Scientist: The target is a fibronectin type III domain-containing protein from Alistipes.

Target sequence: MKKLLPLLFLLLPVGCEVLEEDISHDRVPVVAPADKVSVAAGTVDFRWAAVEYATGYEFTAVSPSFAAAGRVVADTVIRADTLARRFGCRLSLPAGEYEWCVTGFNGGYKTPSEIRSLTVLPAEEPQEPSQSE

Starting minibinder sequence: GEPIMKYLDFIVKDKDGNILYFAYFLVPANGKKVKLTEEQKAEIRKAIADYGKKIKGARYEAYVEDADDDEYDDSYDVDDLLNQ

Modelled complex:
């Protein structure tokens, strides 16, 4: 008969203290695009500056919105290099409505999700042939 | 002096000053002179063409950042950068 020691099923929830800095009250310093702007169709650059003590960033973009269960256009993780102070994600976006956010994270914490909106303008017909610029 | 690598920031703003587009390039600098590759110039030209056709009142700015501080060292005329 096997002797069952009282099993320490909770003996070692791996007893790691969270040693990471608490960044849950920090904000990602977004550089571009500004919230609620219209931009040209084609290449759109999403740029932000470093959050101190973040080890990575999650960039998410959807169309038309998060609330409308929109199509995920991008969902990517960008790791923070110790030398990098600038981060971004470059997308090719057709005309439409988009929402996006960036969160910074480390081993124990994440910055708040701040949802931003963006309108990508439709391609227009070429300008009139006569230009006086 | 030996060339030092710095960041050249290229920014498109709307008429109200909102940043619509931000790109940066690592460029060799000698004093206040910076040198762009033809590929980098082409990227800037493409952005100007795209925004000039679609965003009334678009403005274009260029700055160099020192790697060691948070301030821009110098501002540049974008046309001068493209025509170097």
């Amino acid at each position: 008969m096997k002797k069952l020691l009282p099993l320490l099923f909770l003996l070692l929830p791996v007893g790691c203290e969270v040693l990471e800095e608490d960044i849950s009250h920090d904000r990602v310093p977004v550089v571009a695009p500004a919230d609620k702007v219209s931009v040209a169709a084609g290449t759109v650059d999403f740029r932000w500056a470093a959050v101190e003590y973040a080890t990575g960033y999650e960039f998410t973009a959807v169309s038309p919105s998060f609330a409308a269960a929109g199509r995920v256009v991008a969902d990517t993780v960008i790791r923070a290099d110790t030398l990098a102070r600038r981060f971004g994600c470059r997308l090719s976006l057709p005309a439409g409505e988009y929402e996006w956010c960036v969160t910074g994270f480390n081993g124990g914490y994440k910055t708040p999700s701040e949802i931003r909106s963006l309108t990508v303008l439709p391609a227009e017909e070429p300008q009139e042939p006569s230009q006086s610029e | 002096g030996e060339p030092i690598m710095k960041y050249l920031d290229f920014i498109v703003k709307d008429k109200d000053g909102n940043i619509l587009y931000f790109a940066y390039f690592l460029v060799p600098a000698n004093g206040k002179k910076v040198k762009l590759t033809e590929e980098q110039k082409a990227e800037i030209r493409k952005a100007i063409a795209d925004y000039g056709k679609k965003i009334k009142g678009a403005r274009y700015e260029a700055y160099v950042e020192d790697a060691d501080d948070d301030e821009y060292d110098d501002s540049y005329d974008v046309d001068d950068l493209l025509n170097q």

All structures and binding changes here are computed predictions, unconfirmed by measurement.

The first step changes the binder by F to A at position 22, Y to W at position 24, E to D at position 43 and Y to F at position 60. On its second strand, F22 touches target V31 and R47, and Y24 touches R47 and R86. Helical E43 pairs with target R90, while Y60 has no steady contact. Would the complex be more or less stable?

Colleague: About equally stable, by prediction, so the starting design remains the current lead. D43 loses the salt bridge and A22 keeps only a backbone hydrogen bond to target R47. W24 adds target V31 and F87, perhaps compensating.

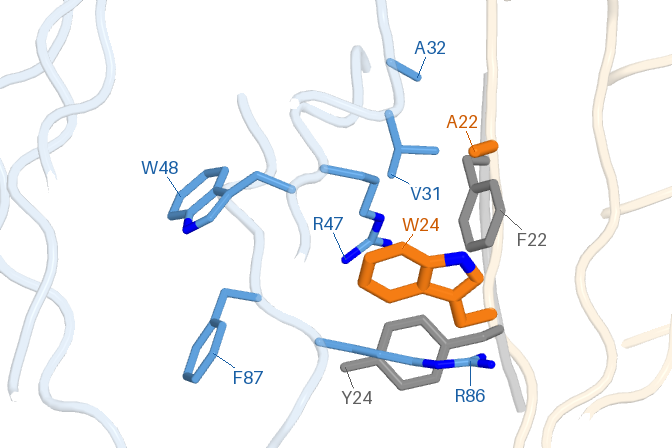
Y to W at position 24 and F to A at position 22 near target V31, R47 and F87, with old side chains gray, new ones orange and target residues blue. Dashes in these pictures mark polar contacts in a single prediction; the discussion ignores those that don't recur across predictions.

Scientist: Next come L to Y at position 20, F to D at position 22, E to Y at position 43 and K to Y at position 54. The old residues meet target V37, V31 and R47, R90, and A123, respectively. Is binding impaired?

Colleague: Yes, predicted binding is badly impaired. No reliable pose emerges, so the cause is unclear.

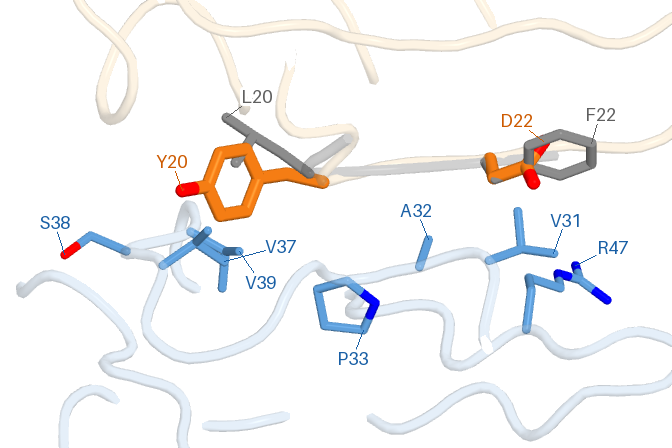
F to D at position 22 and L to Y at position 20, overlaid on the earlier pose near target V31, V37 and R47.

Scientist: Is the binder improved by Y to P at position 24 and E to Q at position 65? Y24 lies against target R47 and R86, and third-strand E65 forms salt bridges with target R85 and R86.

Colleague: It appears so in the model, and this becomes the current lead. P24 still meets target R47, while Q65 only grazes R86. Binder F22 gains target A32, and binder Y51 hydrogen-bonds to the target's A40 backbone, though binder Y21 loses its hydrogen bond to D45. Compact proline may let the binder settle better, but neither edit is isolated.

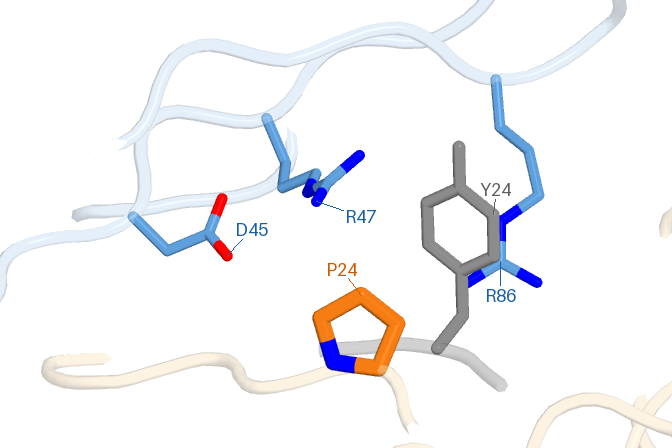
Y to P at position 24 beside target D45, R47 and R86.

Scientist: Suppose we had D to K at position 9 and A to R at position 23. First-strand D9 starts out paired with target R86, and A23 brushes target D45 and R90. Would this be a poorer binder?

Colleague: Yes, a far poorer one is predicted, in a different pose. K9 touches target V72, and R23 pairs with target E58 and D75 but nears K110. Added positive charge probably suits the original, arginine-rich site badly.

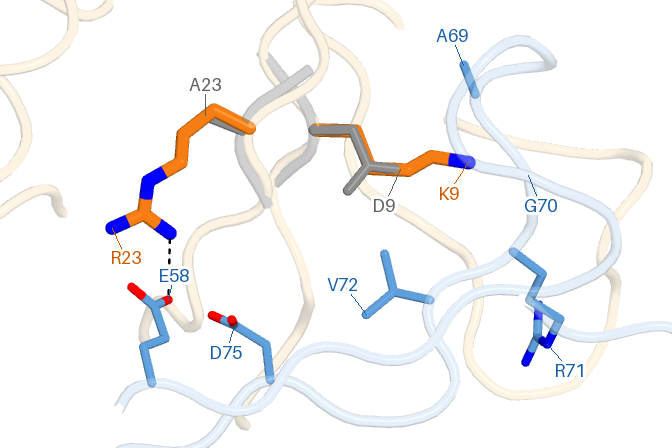
D to K at position 9 and A to R at position 23 near target E58, V72 and D75, with the old binder overlaid on the new pose.

Scientist: Now take P to I at position 3, F to A at position 22, F to H at position 25 and D to S at position 69. Only F22 has steady contacts, with target V31, A32 and R47. Would the complex be more or less stable?

Colleague: More stable, as computed, making this the current lead. A22 and S69 only skim the target, and I3 and H25 have no steady contacts. Binder D9 gains a salt bridge with target R47, A67 a backbone hydrogen bond with target R85, and D68 contact with target L83, while Y7 leaves target R86. The benefit may come from this resettling.

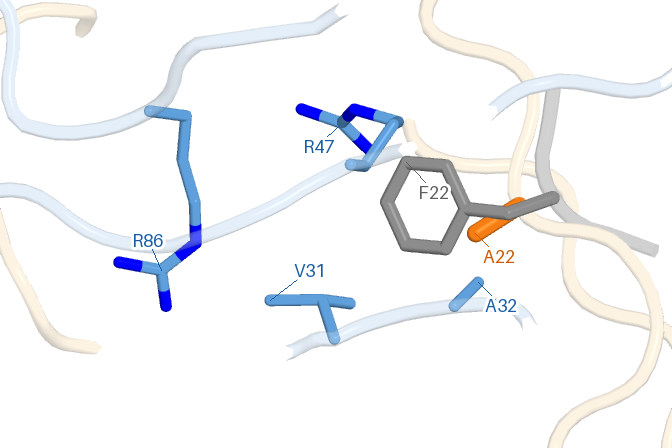
F to A at position 22 beside target V31, A32 and R47.

Scientist: Is binding impaired by D to T at position 9 and Q to W at position 65? D9 now pairs with target R47, and Q65 grazes target R86.

Colleague: Yes, severely, the prediction says, with no dependable pose. Losing an acid and adding bulk beside the arginines could both contribute.

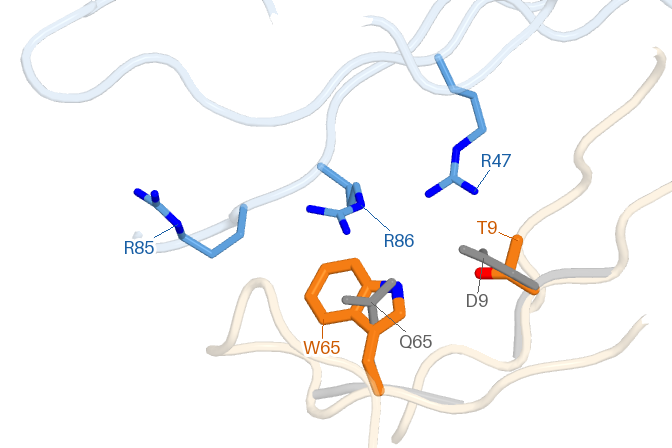
Q to W at position 65 and D to T at position 9, overlaid on the earlier pose near target R47, R85 and R86.

Scientist: Consider D to N at position 50, K to A at position 54, A to L at position 67 and D to L at position 70. In the helix, D50 brushes target A40, and K54 contacts target P122 through E124. In the loop, A67 bonds to the target's R85 backbone, and D70 pairs with target R85 and R86. Is the binder improved?

Colleague: It appears so: predicted binding strengthens, and this becomes the current lead. N50 meets target A123, A54 rests on target A40, and L70 lies against target A49 and R85, while L67 has no steady contact. Binder Y7, Y21 and I55 gain target R86, T43 and V39, respectively, though the links from binder D9 and D68 to R47 and L83 go. Alanine may let the helix sit closer, and leucine may suit arginine's hydrocarbon stem.

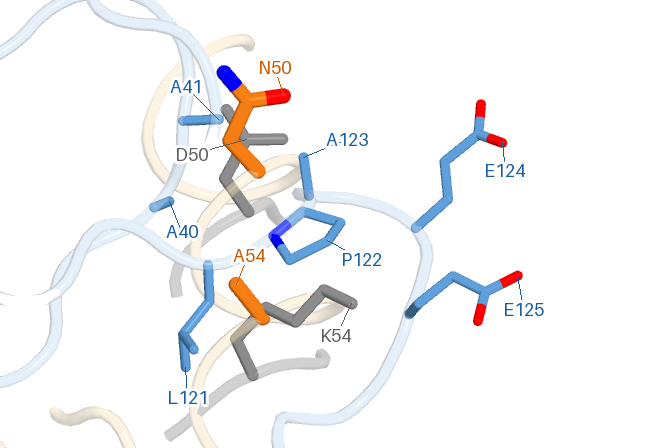
K to A at position 54 and D to N at position 50 near target A40, P122, A123 and E124.

Scientist: Suppose we made I to D at position 19, Y to F at position 21, N to F at position 50 and K to I at position 53. I19 touches target A32 and bonds to A34's backbone, and the others meet target T43, A123 and E124. Would it bind more poorly?

Colleague: Yes, far more poorly by prediction, with no trustworthy pose. Aspartate may be ill suited to the nonpolar patch around target A32.

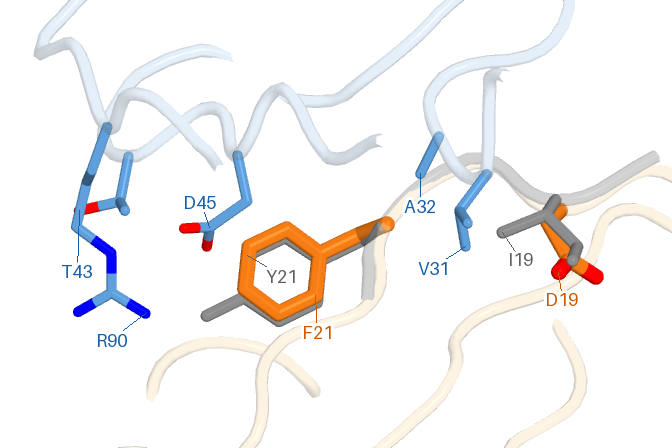
Y to F at position 21 and I to D at position 19, overlaid on the earlier pose near target A32 and T43.

Scientist: With I to Y at position 55 and Q to E at position 65, would the complex be more or less stable? Loop residue I55 covers target S38 and V39, and Q65 now hydrogen-bonds to target R86.

Colleague: Less stable in the model. Y55 bonds to the target's S38 backbone and touches L121, and E65 pairs with target R47 and R86. But binder Y7 and D9 lose R86, and N50 loses target A123, so the new contacts may displace more useful ones.

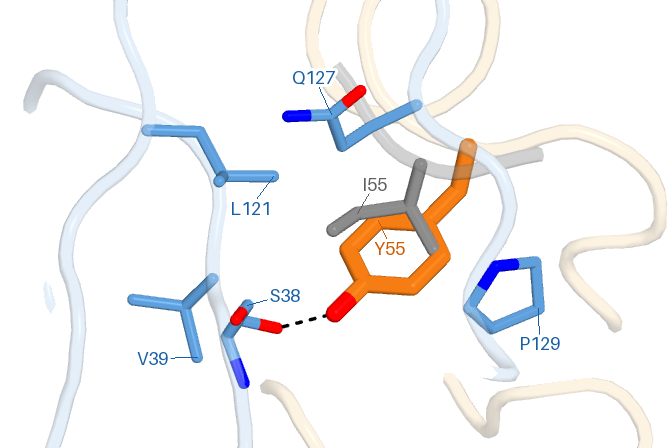
I to Y at position 55 near target S38, V39 and L121.

Scientist: The next step has D to Q at position 9, N to Y at position 18, E to W at position 43 and N to M at position 50. The acids pair with target R86 and R90, N18 touches target A34 and V37, and N50 meets target A123. Is binding impaired?

Colleague: Yes, it is expected to suffer greatly. The pose is uncertain, though removing both salt-bridging acids is a plausible cause.

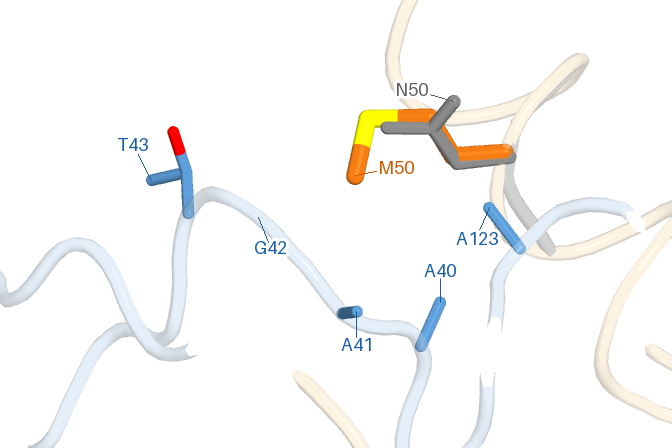
N to M at position 50, overlaid on the earlier pose near target A40 and A123.

Scientist: What about P to S at position 24, E to A at position 43, Q to E at position 65 and S to D at position 69? P24 meets target R47 and E43 target R90, while Q65 bonds to target R86, which S69 grazes. Is the binder improved?

Colleague: It appears not; predicted binding worsens sharply and the pose changes. S24 makes backbone hydrogen bonds with target R85 and R86, and E65 pairs with target R47 and R86. A43 cannot bridge to target R90, which may help unseat the binder.

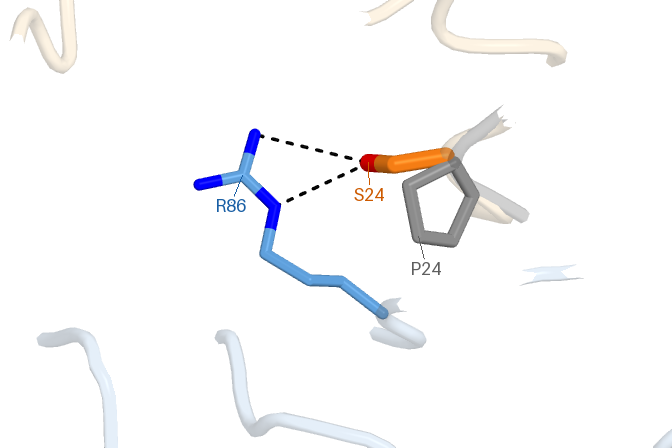
P to S at position 24 near target R86, with the old binder overlaid on the new pose.

Scientist: Suppose D to A at position 9 and Y to E at position 21 were present. D9 pairs with target R86, and Y21 rests on target T43. Would the binder be poorer?

Colleague: Yes, much poorer, as computed, and it cannot be placed reliably. Losing a salt bridge and an aromatic surface together may explain it.

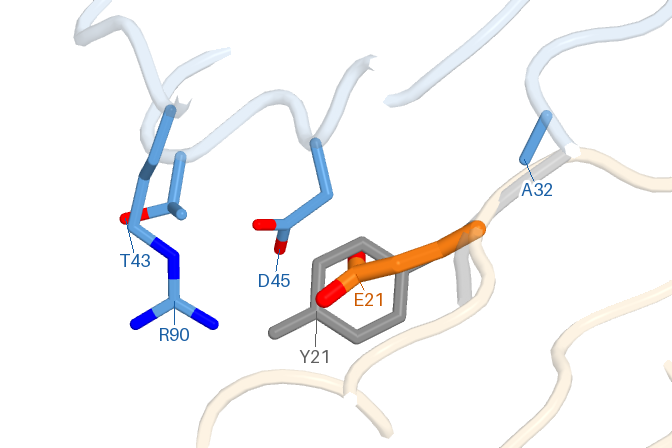
Y to E at position 21, overlaid on the earlier pose near target T43, D45 and R90.

Scientist: If A to L at position 54 and L to D at position 70 went in, would the complex be more or less stable? A54 touches target A40, and L70 target A49 and R85.

Colleague: Less stable, by prediction. L54 reaches target A40, P122 and A123, and D70 pairs with target R85, but binder Y21, N50 and K53 lose their packing. The larger side chain may prop the helix away.

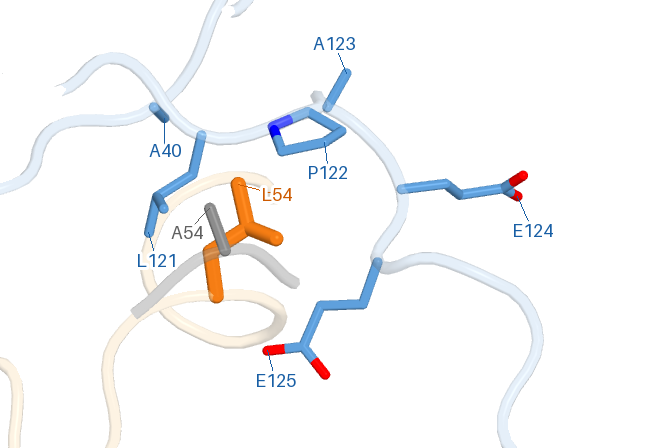
A to L at position 54 near target A40, P122 and A123.

Scientist: Now take A to F at position 22, N to E at position 50, A to L at position 54 and Q to Y at position 65. A22 skims the target around V31 and R47, and the others meet target A123, A40 and R86. Is binding impaired?

Colleague: Yes, heavily, in the model. F22 regains target V31, A32 and R47, and L54 touches target V39, A40 and L121. However, E50 only grazes the target, Y65 lacks glutamine's hydrogen bond, and binder Y7, Y21 and K53 lose contacts. Bulk at position 54 is again a suspect.

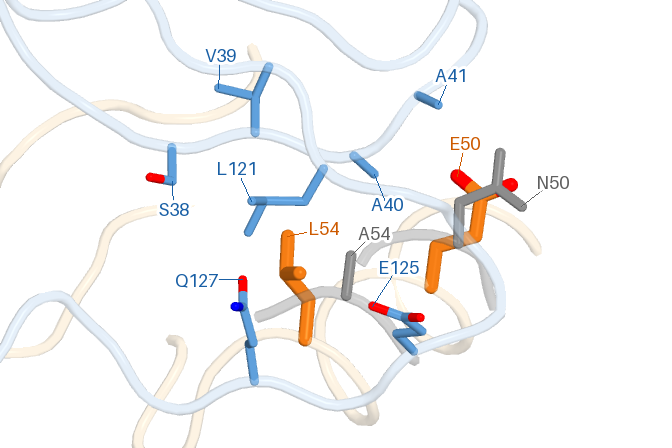
A to L at position 54 and N to E at position 50 near target V39, A40 and L121.

Scientist: Is the binder improved by P to S at position 24 and I to G at position 55? P24 sits against target R47, and I55 against target S38 and V39.

Colleague: It appears not; computed binding is far weaker. S24 hydrogen-bonds to target R86, G55 has no steady contact, and the second strand's contacts rearrange. Lost nonpolar packing and a more flexible backbone could both matter.

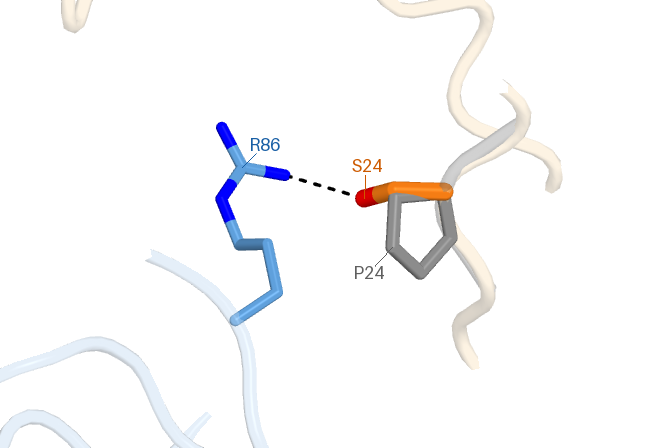
P to S at position 24 beside target R86, with the old binder superimposed on the new pose.

Scientist: Suppose we had I to F at position 19, A to R at position 22, E to Y at position 43 and N to M at position 50. I19 contacts target A32 and A34, A22 brushes the patch around target R47, and the others meet target R90 and A123. Would this be a poorer binder?

Colleague: Yes, a far poorer one is expected, without a credible pose. R22 might repel target R47, and tyrosine cannot replace the salt bridge.

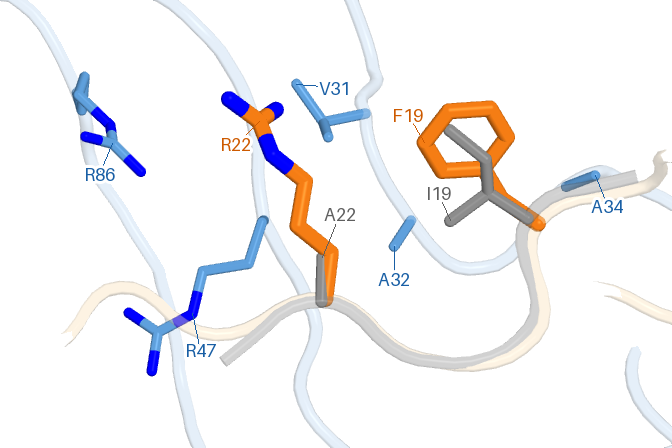
A to R at position 22 and I to F at position 19, overlaid on the earlier pose near target A32, A34 and R47.

Scientist: With E to D at position 43 and A to W at position 54, would the complex be more or less stable? These helix residues meet target R90 and A40.

Colleague: Much less stable, by prediction. D43 loses the bridge. W54 spreads over target A40, L121 and A123 through E125, while binder Y21, N50 and K53 lose their former partners. Since D43 was tolerated in the first step, tryptophan seems the likelier cause, although the backgrounds differ.

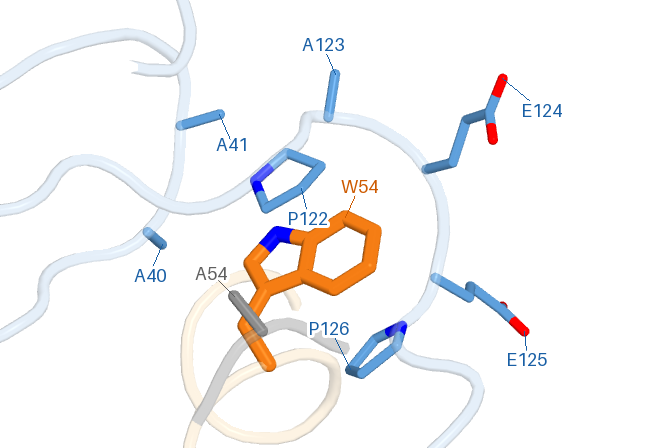
A to W at position 54 near target A40, A123, E124 and E125.

Scientist: Is binding impaired by E to V at position 43, K to R at position 53, I to Q at position 55 and D to Q at position 68? The old residues contact target R90, E124, S38 and V39, and R85, respectively.

Colleague: Yes, predicted binding drops steeply, and the pose is unresolved. Removing the acid at 43 and making 55 polar are possible causes.

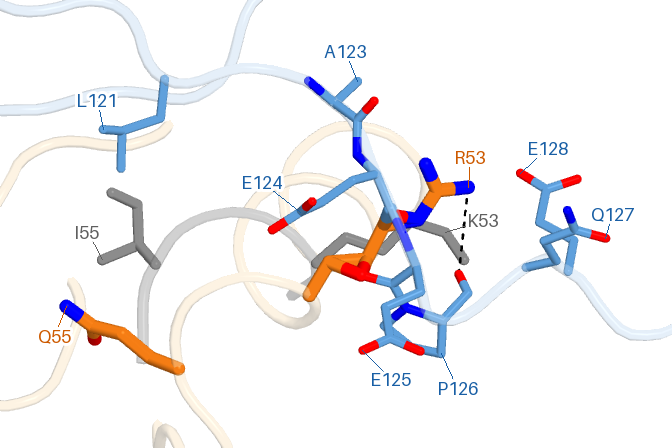
K to R at position 53 and I to Q at position 55 near target L121, A123 and E124.

Scientist: Suppose Y to E at position 7 and Y to R at position 21 were present. These strand tyrosines lie against target R86 and T43. Would the binder be poorer?

Colleague: Yes, far poorer in the model, with no convincing pose. Flexible charged side chains may be poor substitutes for flat rings here.

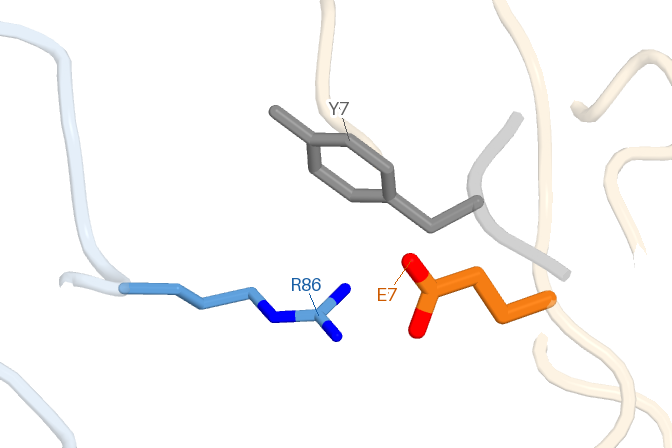
Y to E at position 7, overlaid on the earlier pose near target R86.

Scientist: Which design is best overall, and what does this target want?

Colleague: The current lead, carrying the edits of steps three, five and seven, is predicted to bind far better than the start, with a confidently modelled interface.

Its sequence is: GEIIMKYLDFIVKDKDGNILYAAPHLVPANGKKVKLTEEQKAEIRKAIANYGKAIKGARYEAYVQDLDSLEYDDSYDVDDLLNQ

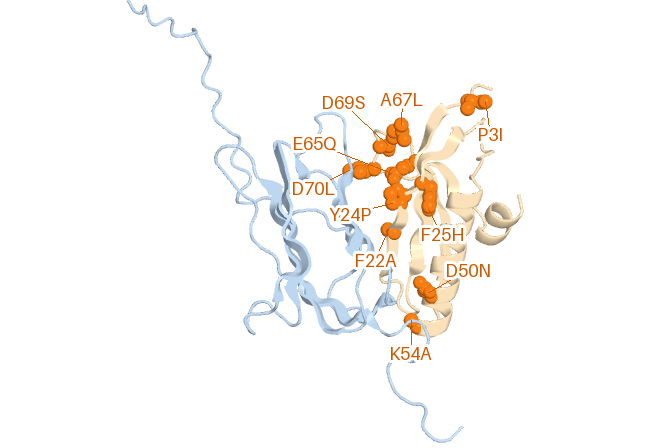
The final complex, with the target pale blue, the binder pale orange and side chains that differ from the start as orange spheres.

The predictions favor mixed chemistry against the target's arginines: aromatic Y7, acidic D9 and neutral, polar Q65 at target R86, compact P24 at target R47, nonpolar L70 at target A49 and R85, and acidic E43 at target R90. Along target A32 to T43, they favor packing from binder N18, I19, L20, Y21, Y51 and I55, with hydrogen bonds to the target's backbone. They also favor a small alanine at binder position 54, with N50 and K53 reaching target A123 and E124.

They disfavor designs that remove D9, enlarge A54, replace I55 or put charges at binder positions 19 and 21 to 23, and extra salt bridges do not reliably help. Because every step combines edits, these preferences for individual positions remain inferences.